# Mutations in a minibinder against a bacterial acylneuraminate cytidylyltransferase family protein

The binder covers a surface built from a leucine-rich helix near the target's C-terminus, the charged residues around it, and neighbouring loops that expose aromatic side chains. The target is a bacterial protein of the acylneuraminate cytidylyltransferase family, and the binder is a 64-residue miniprotein. All structures and outcomes here are computed rather than measured, so real binding may differ.

Target sequence: MECAEADSVLNILGIIPARGGSKGIPRKNLALVGGRPLLAYTTDAARASQRLTRVVVSTDDEEIAGVARQLGVDVPFLRPPQLAADETPMLDVLVDLVATLGEREQYRPDVLVLLQPTSPFRRAQHIDDAVELLTSSGSDSVVSVTQVPHQFTPSSLMRLQQDRLVPWAEGPVPTRRQDKPQLFARNGPAVLAVRTSVVSDRRSLYGEDVRGLVMSRADSLDIDDGLDLELASLLMAARVK

Starting binder: MTERDFFIEGMYTEAEIPEALRNALLYEVVDEYGNEADRAELRRLIREGDDEGIKELLRRIKAR

Co-folded model of the target and the binder:
Amino acid sequence: MECAEADSVLNILGIIPARGGSKGIPRKNLALVGGRPLLAYTTDAARASQRLTRVVVSTDDEEIAGVARQLGVDVPFLRPPQLAADETPMLDVLVDLVATLGEREQYRPDVLVLLQPTSPFRRAQHIDDAVELLTSSGSDSVVSVTQVPHQFTPSSLMRLQQDRLVPWAEGPVPTRRQDKPQLFARNGPAVLAVRTSVVSDRRSLYGEDVRGLVMSRADSLDIDDGLDLELASLLMAARVK
Amino acid sequence: MTERDFFIEGMYTEAEIPEALRNALLYEVVDEYGNEADRAELRRLIREGDDEGIKELLRRIKAR
């Protein structure tokens, strides 16, 4: 089929979702970190990628669209406002974007790479590594993850049901640190590389065969509030020195 | 109610995982760029839930 023979000429679309509304930090995608809009770090990483063949910002907001274009990333059309609510599933955003690009431009990417602006330390190398793992493994998707501290093993986790604590997992409880399994959590994700057919045809963000790209905790920082902004500011300053 | 260190107690709810990941990063940052006094201060500030104090500590470390 076309994917196998066209692997040297894959259409790989980087997608930077940046809606105008936000929780926690007002106008989060435009908030200044290290003197630049938060969005700028993701547009920089996407533009520096060797594997992305096209990059777009998906936004409902005219100011964000203007900033994205100034940063050198295309906004081919605005996201419909009904797909920019707090509870809008990312899957619906991606399905609509892909359909609209196909309809308006006859453009049909083979791979989608989701790049959330709230992961300012994800670099081009992470993007390229995710795409390489996706293509070489034949998996449905690759998602970036970071290691959870060992104190948070399944045997230590509890669920809160009405005021009762209930164990999250069943089975033997390891009593030694080295016997506890290593756990990983999606870090936003900072990178999700997924085959377009998984999103468009199967209506799934991840599919069934999902591979992990491990990122350091510092590179995995996800911006939700002012403390996260201060952490980011320190890390950016430290990297310049 | 006492301010317990859930890391030492070994029991956590799933609602605590995002904060724990951030706390792990805070310790890594302070261990790398701060000093022993900064680490002791961070531990106290986290126990007290003093986010403004943590921001101030980070600004101080950054200014060095």

Binder helices 1 and 3 lie against target Leu227, Leu231, Leu234 and Leu235. Around this patch, binder Arg22, Glu28 and Arg59 form salt bridges, while the binder's N-terminal loop runs past target Gln151 to Met158. Each variant is compared with its parent, the best design up to that point. All mutations are in the binder, and residue numbers above 64 belong to the target.

## Tyr33→Phe + Leu58→Ile

Tyr33→Phe + Leu58→Ile is predicted to weaken binding. Phe33 still rests against target Leu234 and Ala238, and Ile58 keeps Glu230, Leu231 and Leu234 as neighbours. The unchanged contacts do not explain the loss, although the missing hydroxyl or the β-branched shape of isoleucine could matter.

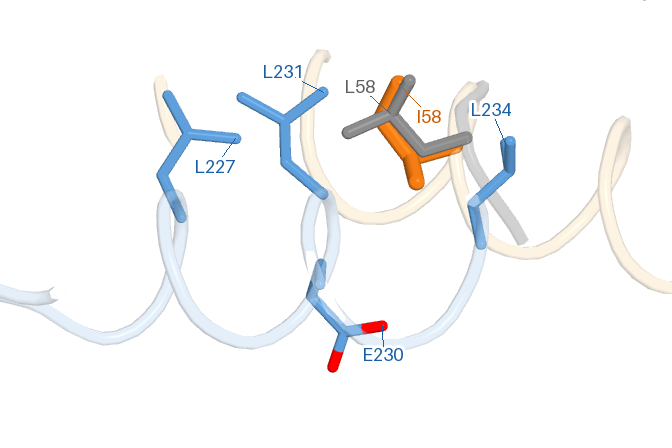
Leu58→Ile beside target Leu227, Glu230, Leu231 and Leu234, with the old side chain in gray, the new one in orange and target residues in blue. Here and below, any dashes link polar atoms that lie close in one sampled model; the description keeps to bonds found in a majority of the models.

## Gly10→Asp + Leu58→Tyr

The predicted effect of Gly10→Asp + Leu58→Tyr is strongly negative, and the binder cannot be placed reliably. In the parent, Gly10 makes a backbone hydrogen bond to target Ser156, and Leu58 sits against the target helix. Aspartate may restrict the loop, and tyrosine may be too large for the space between the helices.

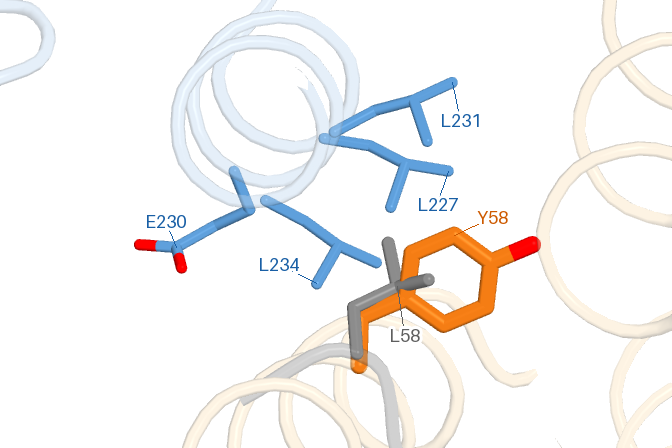
Leu58→Tyr with target Leu227, Glu230, Leu231 and Leu234.

## Glu28→Lys + Val29→Ala

With Glu28→Lys + Val29→Ala, the design is expected to be a much weaker binder. The salt bridge from Glu28 to target Arg217 disappears, and Ala29 only grazes Leu231, Leu234 and Leu235, which valine covers. The binder moves, and Arg22, Ala24 and Tyr33 also lose contacts. Both the charge reversal and the shortened side chain plausibly contribute.

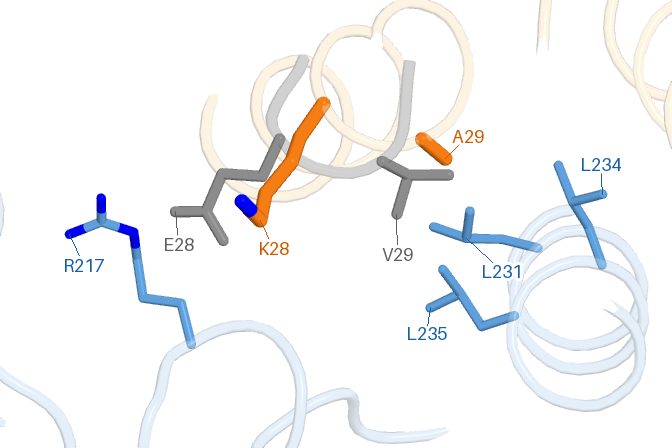
Glu28→Lys and Val29→Ala with target Arg217, Leu231, Leu234 and Leu235.

## Val29→Ile + Ile61→Gly

Val29→Ile + Ile61→Gly is predicted to be very harmful, leaving no dependable model of the complex. Both original residues touch target Leu234. Glycine removes a side chain from that contact and tends to destabilize helices, while isoleucine adds bulk where valine may already fill the space.

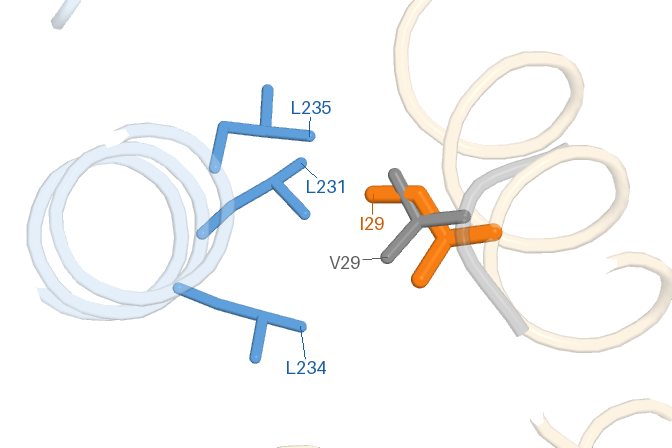
Val29→Ile near target Leu231, Leu234 and Leu235.

## Arg22→Leu + Ala24→Arg

Arg22→Leu + Ala24→Arg is predicted to weaken binding greatly. Leucine cannot make the salt bridges that Arg22 forms with target Asp225 and Asp228, and it only brushes Leu227 and Leu231 as the binder shifts. Arg24 reaches Pro149 but brings a positive charge close to Arg217. The electrostatic match therefore appears poorer at both positions.

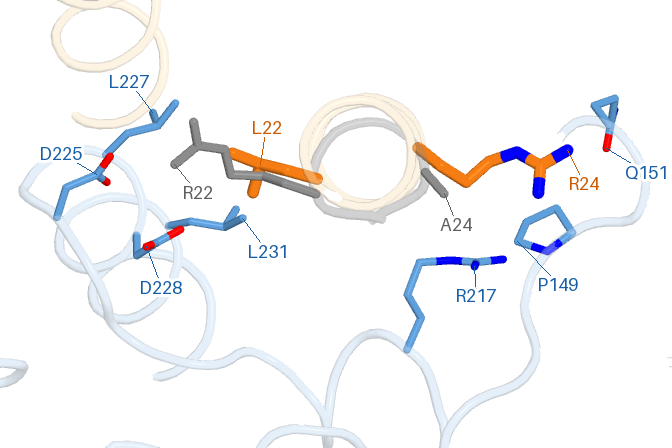
Arg22→Leu and Ala24→Arg among target residues including Pro149, Arg217, Asp225 and Asp228.

## Tyr12→Gln + Leu25→Tyr

For Tyr12→Gln + Leu25→Tyr, the predicted effect is large and negative. Position 12 loses its packing against target Gln151 and Phe152 and its backbone hydrogen bonds with Ser156 and Met158. Tyr25 gains a hydrogen bond to the Ala218 backbone but exchanges Leu231 for Leu235. The binder is displaced, with Arg22 also leaving Leu231 and Ala24 moving from Arg217 to Phe152. The new hydrogen bond apparently cannot offset these changes.

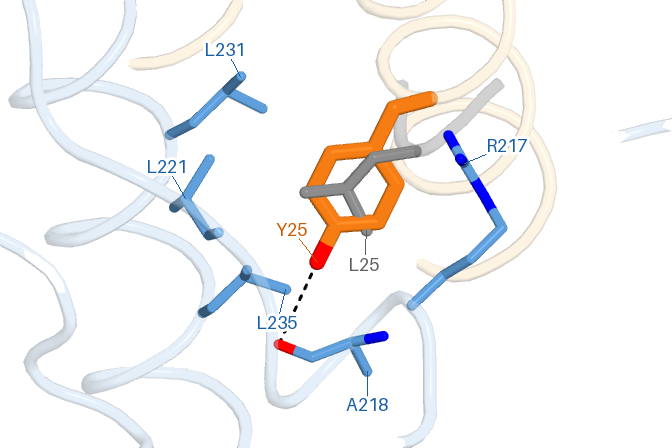
Leu25→Tyr with target Arg217, Ala218, Leu221, Leu231 and Leu235.

## Val29→Ile + Asp51→Leu

Val29→Ile + Asp51→Leu is predicted to be harmful. Ile29 keeps target Leu234 and Leu235 but loses Leu231, and binder Tyr12 separates from Phe152. Leu51, like the aspartate, makes only glancing contact with Leu227. The loss is milder than when Ile29 accompanies Gly61, which suggests that the glycine adds to the cost in that variant.

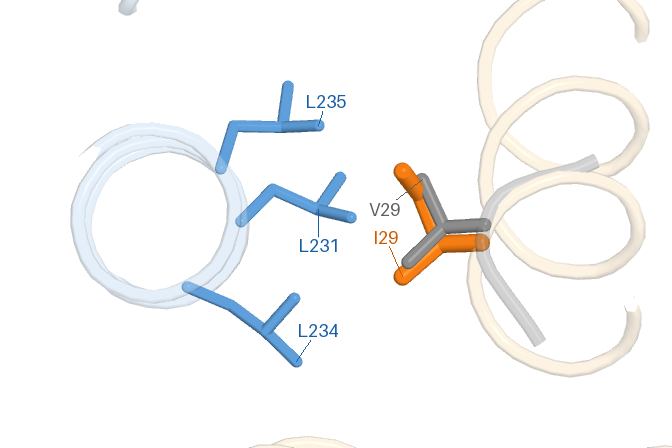
Val29→Ile against target Leu231, Leu234 and Leu235.

## Leu26→Phe + Lys55→Asp

The variant Leu26→Phe + Lys55→Asp is expected to be a far weaker binder, and its position on the target is uncertain. In the parent, Leu26 touches target Leu231, and Lys55 lies along Gly226, Leu227 and Glu230. Phenylalanine may crowd the interface, while aspartate would put a short acidic side chain near Glu230.

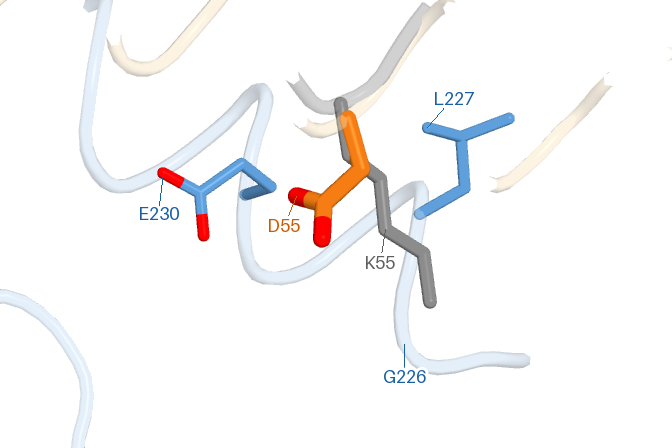
Lys55→Asp near target Gly226, Leu227 and Glu230.

## Met11→Phe + Leu58→Ala

Met11→Phe + Leu58→Ala is predicted to weaken binding sharply. Phe11 finds target Met158, where methionine only skims Ser156, but Ala58 gives up Glu230 and Leu231 and retains just Leu234. The binder resettles, gaining backbone hydrogen bonds from Lys62 and Arg64 to target Lys241 while Arg22 and Tyr33 slip off the leucine patch. A gap left at position 58 is a likely cause.

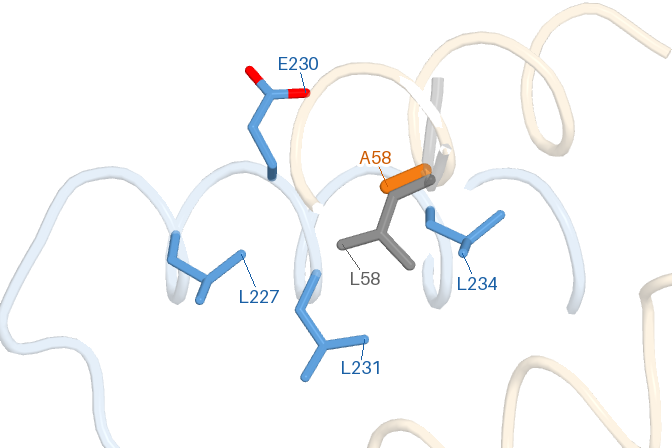
Leu58→Ala with target Leu227, Glu230, Leu231 and Leu234.

## Leu58→Gln + Ile61→Val

Leu58→Gln + Ile61→Val has a strongly negative predicted effect, and no reliable binding mode emerges. Glutamine would place a polar amide against target Leu231 and Leu234, and valine would shorten the reach from position 61 to Leu234. Together with the other substitutions at 58, this suggests that both the shape and the nonpolar character of leucine suit the site.

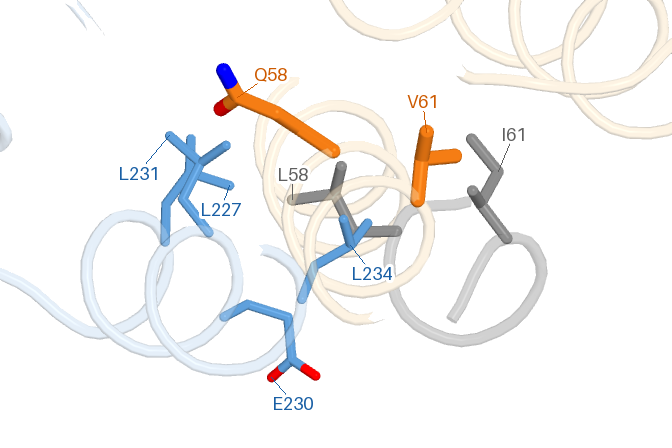
Leu58→Gln and Ile61→Val, laid onto the parent's pose, with target Leu227, Glu230, Leu231 and Leu234.

## Met11→Ile + Asn35→Thr

Met11→Ile + Asn35→Thr is predicted to strengthen binding, and this variant becomes the parent. Ile11 nestles against target Met158 and Leu165, in place of a marginal contact with Ser156. Binder Ile17 and Leu21 also gain contact with Val148. Position 35 makes no lasting contact in either form. Added nonpolar packing may explain the gain, but an indirect effect of Thr35 cannot be excluded.

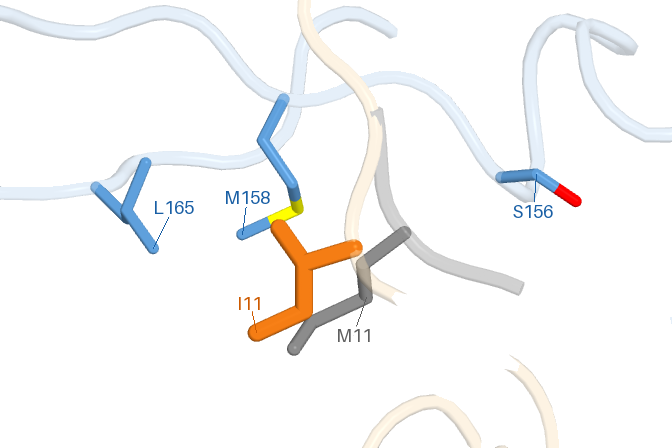
Met11→Ile with target Ser156, Met158 and Leu165.

## Thr13→Ile + Leu25→Trp

Thr13→Ile + Leu25→Trp is predicted to be highly harmful, with no trustworthy placement of the binder. In the parent, Thr13 sits at the fringe of target Phe152, Leu157 and Met158, whereas Leu25 fits among Arg217, Ala218, Leu221 and Leu231. Tryptophan is probably too bulky there, in line with the tyrosine variant.

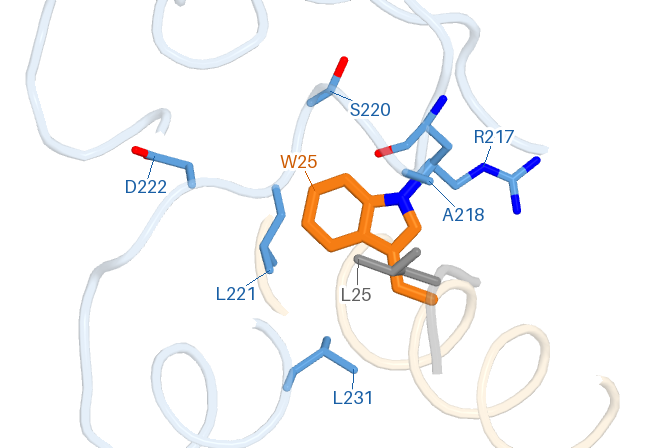
Leu25→Trp among target residues including Arg217, Ala218, Leu221 and Leu231.

## Glu3→Asn + Arg22→Glu

A design carrying Glu3→Asn + Arg22→Glu is expected to be a weaker binder. Position 3 stays free of the target. Glu22 replaces the salt bridges to target Asp225 and Asp228 with like charges in close proximity, and it no longer touches Leu231. Binder Leu26 picks up Leu227, while Ile17 loses Val148. Repulsion at position 22 is the most direct explanation.

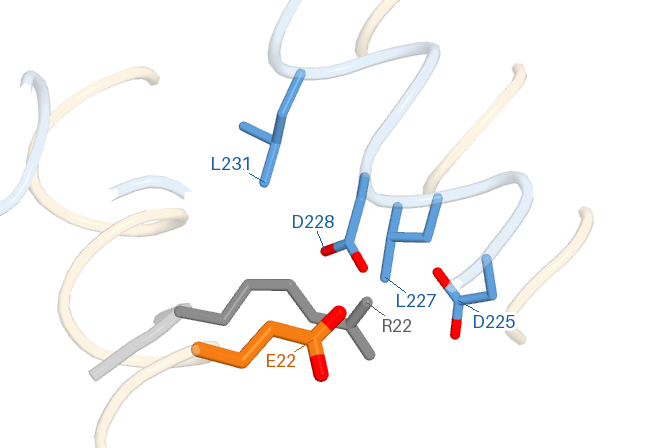
Arg22→Glu with target Asp225, Leu227, Asp228 and Leu231.

## Glu16→Tyr + Leu25→Thr

The predicted effect of Glu16→Tyr + Leu25→Thr is negative. Tyr16 does not maintain the glutamate's contact with target Phe152. Thr25 keeps Leu231 but falls short of Arg217, Ala218 and Leu221. The binder shifts, and Ile11 and Tyr12 lose some of their hold on the target loops. Threonine seems to underfill a site that aromatic residues may overfill.

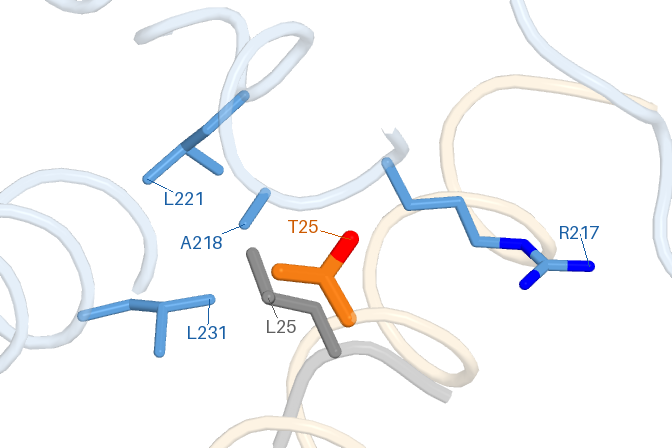
Leu25→Thr with target Arg217, Ala218, Leu221 and Leu231.

## Phe7→Ile + Ile11→Glu

Phe7→Ile + Ile11→Glu is predicted to be harmless but brings no gain, so the parent stays. Ile7 loses the phenylalanine's contact with target Ser156. Glu11 only brushes Ser156 and Met158, without the isoleucine's packing against Met158 and Leu165. The contacts do not explain this tolerance, which cautions against crediting the earlier gain to Ile11 alone.

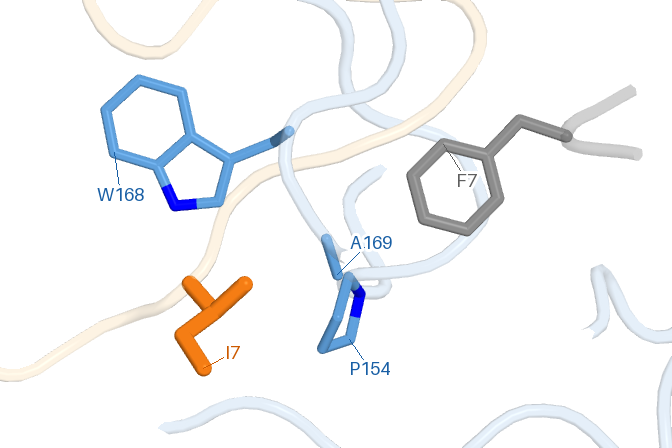
Phe7→Ile, with the parent laid onto the new pose, near target Pro154, Trp168 and Ala169.

## Glu14→Lys + Arg22→Lys

Glu14→Lys + Arg22→Lys is predicted to weaken binding. Lys14 loses the contact with target Trp168. Lys22 preserves the salt bridges to Asp225 and Asp228 and still touches Leu227, but not Leu231. As the binder moves, Leu26 gains Leu227, while Tyr12, Glu16 and Ile17 lose contacts. Arginine may offer packing as well as charge, although Lys14 could also account for the loss.

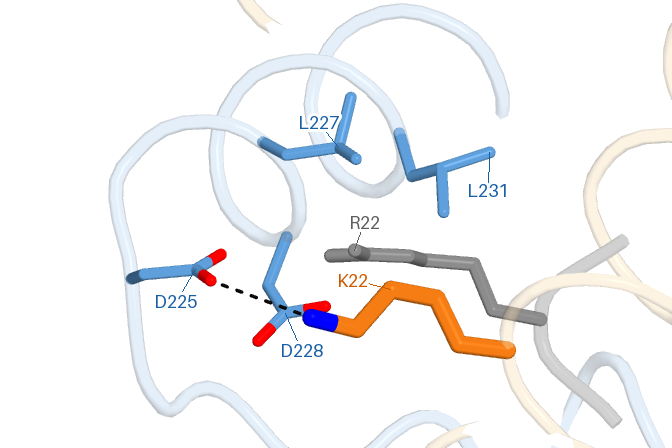
Arg22→Lys with target Asp225, Leu227, Asp228 and Leu231.

## Phe6→Leu + Pro18→Ala

Phe6→Leu + Pro18→Ala is predicted to be helpful, and both mutations are carried forward. Neither position holds a persistent target contact before or after. The binder adjusts its placement: Ile11 trades target Leu165 for Trp168, and Tyr12 loses Gln151 and its backbone hydrogen bond with Met158. These contacts offer no clear explanation. Replacing proline may let helix 1 and the preceding loop settle differently.

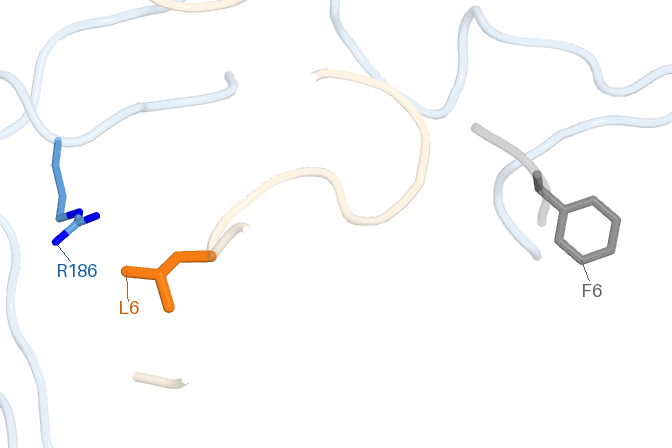
Phe6→Leu, with the parent laid onto the new pose, near target Arg186.

## The resulting design

The best design overall carries Phe6→Leu + Met11→Ile + Pro18→Ala + Asn35→Thr. It is expected to be a much stronger binder than the starting design, and its interface is modelled with confidence.

Final binder: MTERDLFIEGIYTEAEIAEALRNALLYEVVDEYGTEADRAELRRLIREGDDEGIKELLRRIKAR

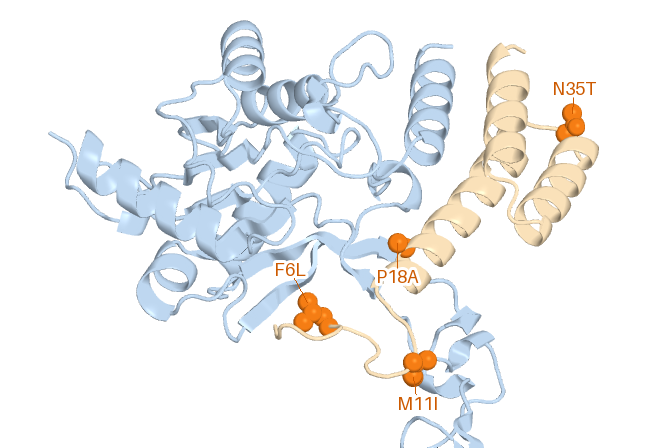
The final complex, with the target in pale blue, the binder in pale orange and side chains that differ from the start as orange spheres.

The main helical contacts are retained, while the N-terminal loop is rearranged. Binder Phe7 now meets target Arg186, Ile8 meets Leu183, Ile11 lies against Leu157 and Trp168, and Tyr12 against Phe152 and Leu157.

## What the predictions favor on this target

Because every variant carries a pair of mutations, preferences at single positions are inferences. The predictions favor closely fitting aliphatic side chains over the target's leucine patch: binder Leu25, Leu26, Val29, Leu58 and Ile61, with Tyr33 at the edge. Variants with larger, smaller or polar residues at 25 and 58 all have weaker predicted binding, as do those with Ile or Ala at 29.

Around the patch, the predictions favor complementary charges: Arg22 facing target Asp225 and Asp228, Glu28 facing Arg217, and Lys55 and Arg59 beside Glu230. They disfavor acids at 22 or 55 and positive charges at 24 or 28, where Arg217 is close.

The predicted gains come from positions outside this core, in the loops and early in helix 1. The favored design thus keeps Tyr12 against target Phe152, varies the more tolerant positions nearby, and avoids changing size or charge along the target's leucine-rich helix.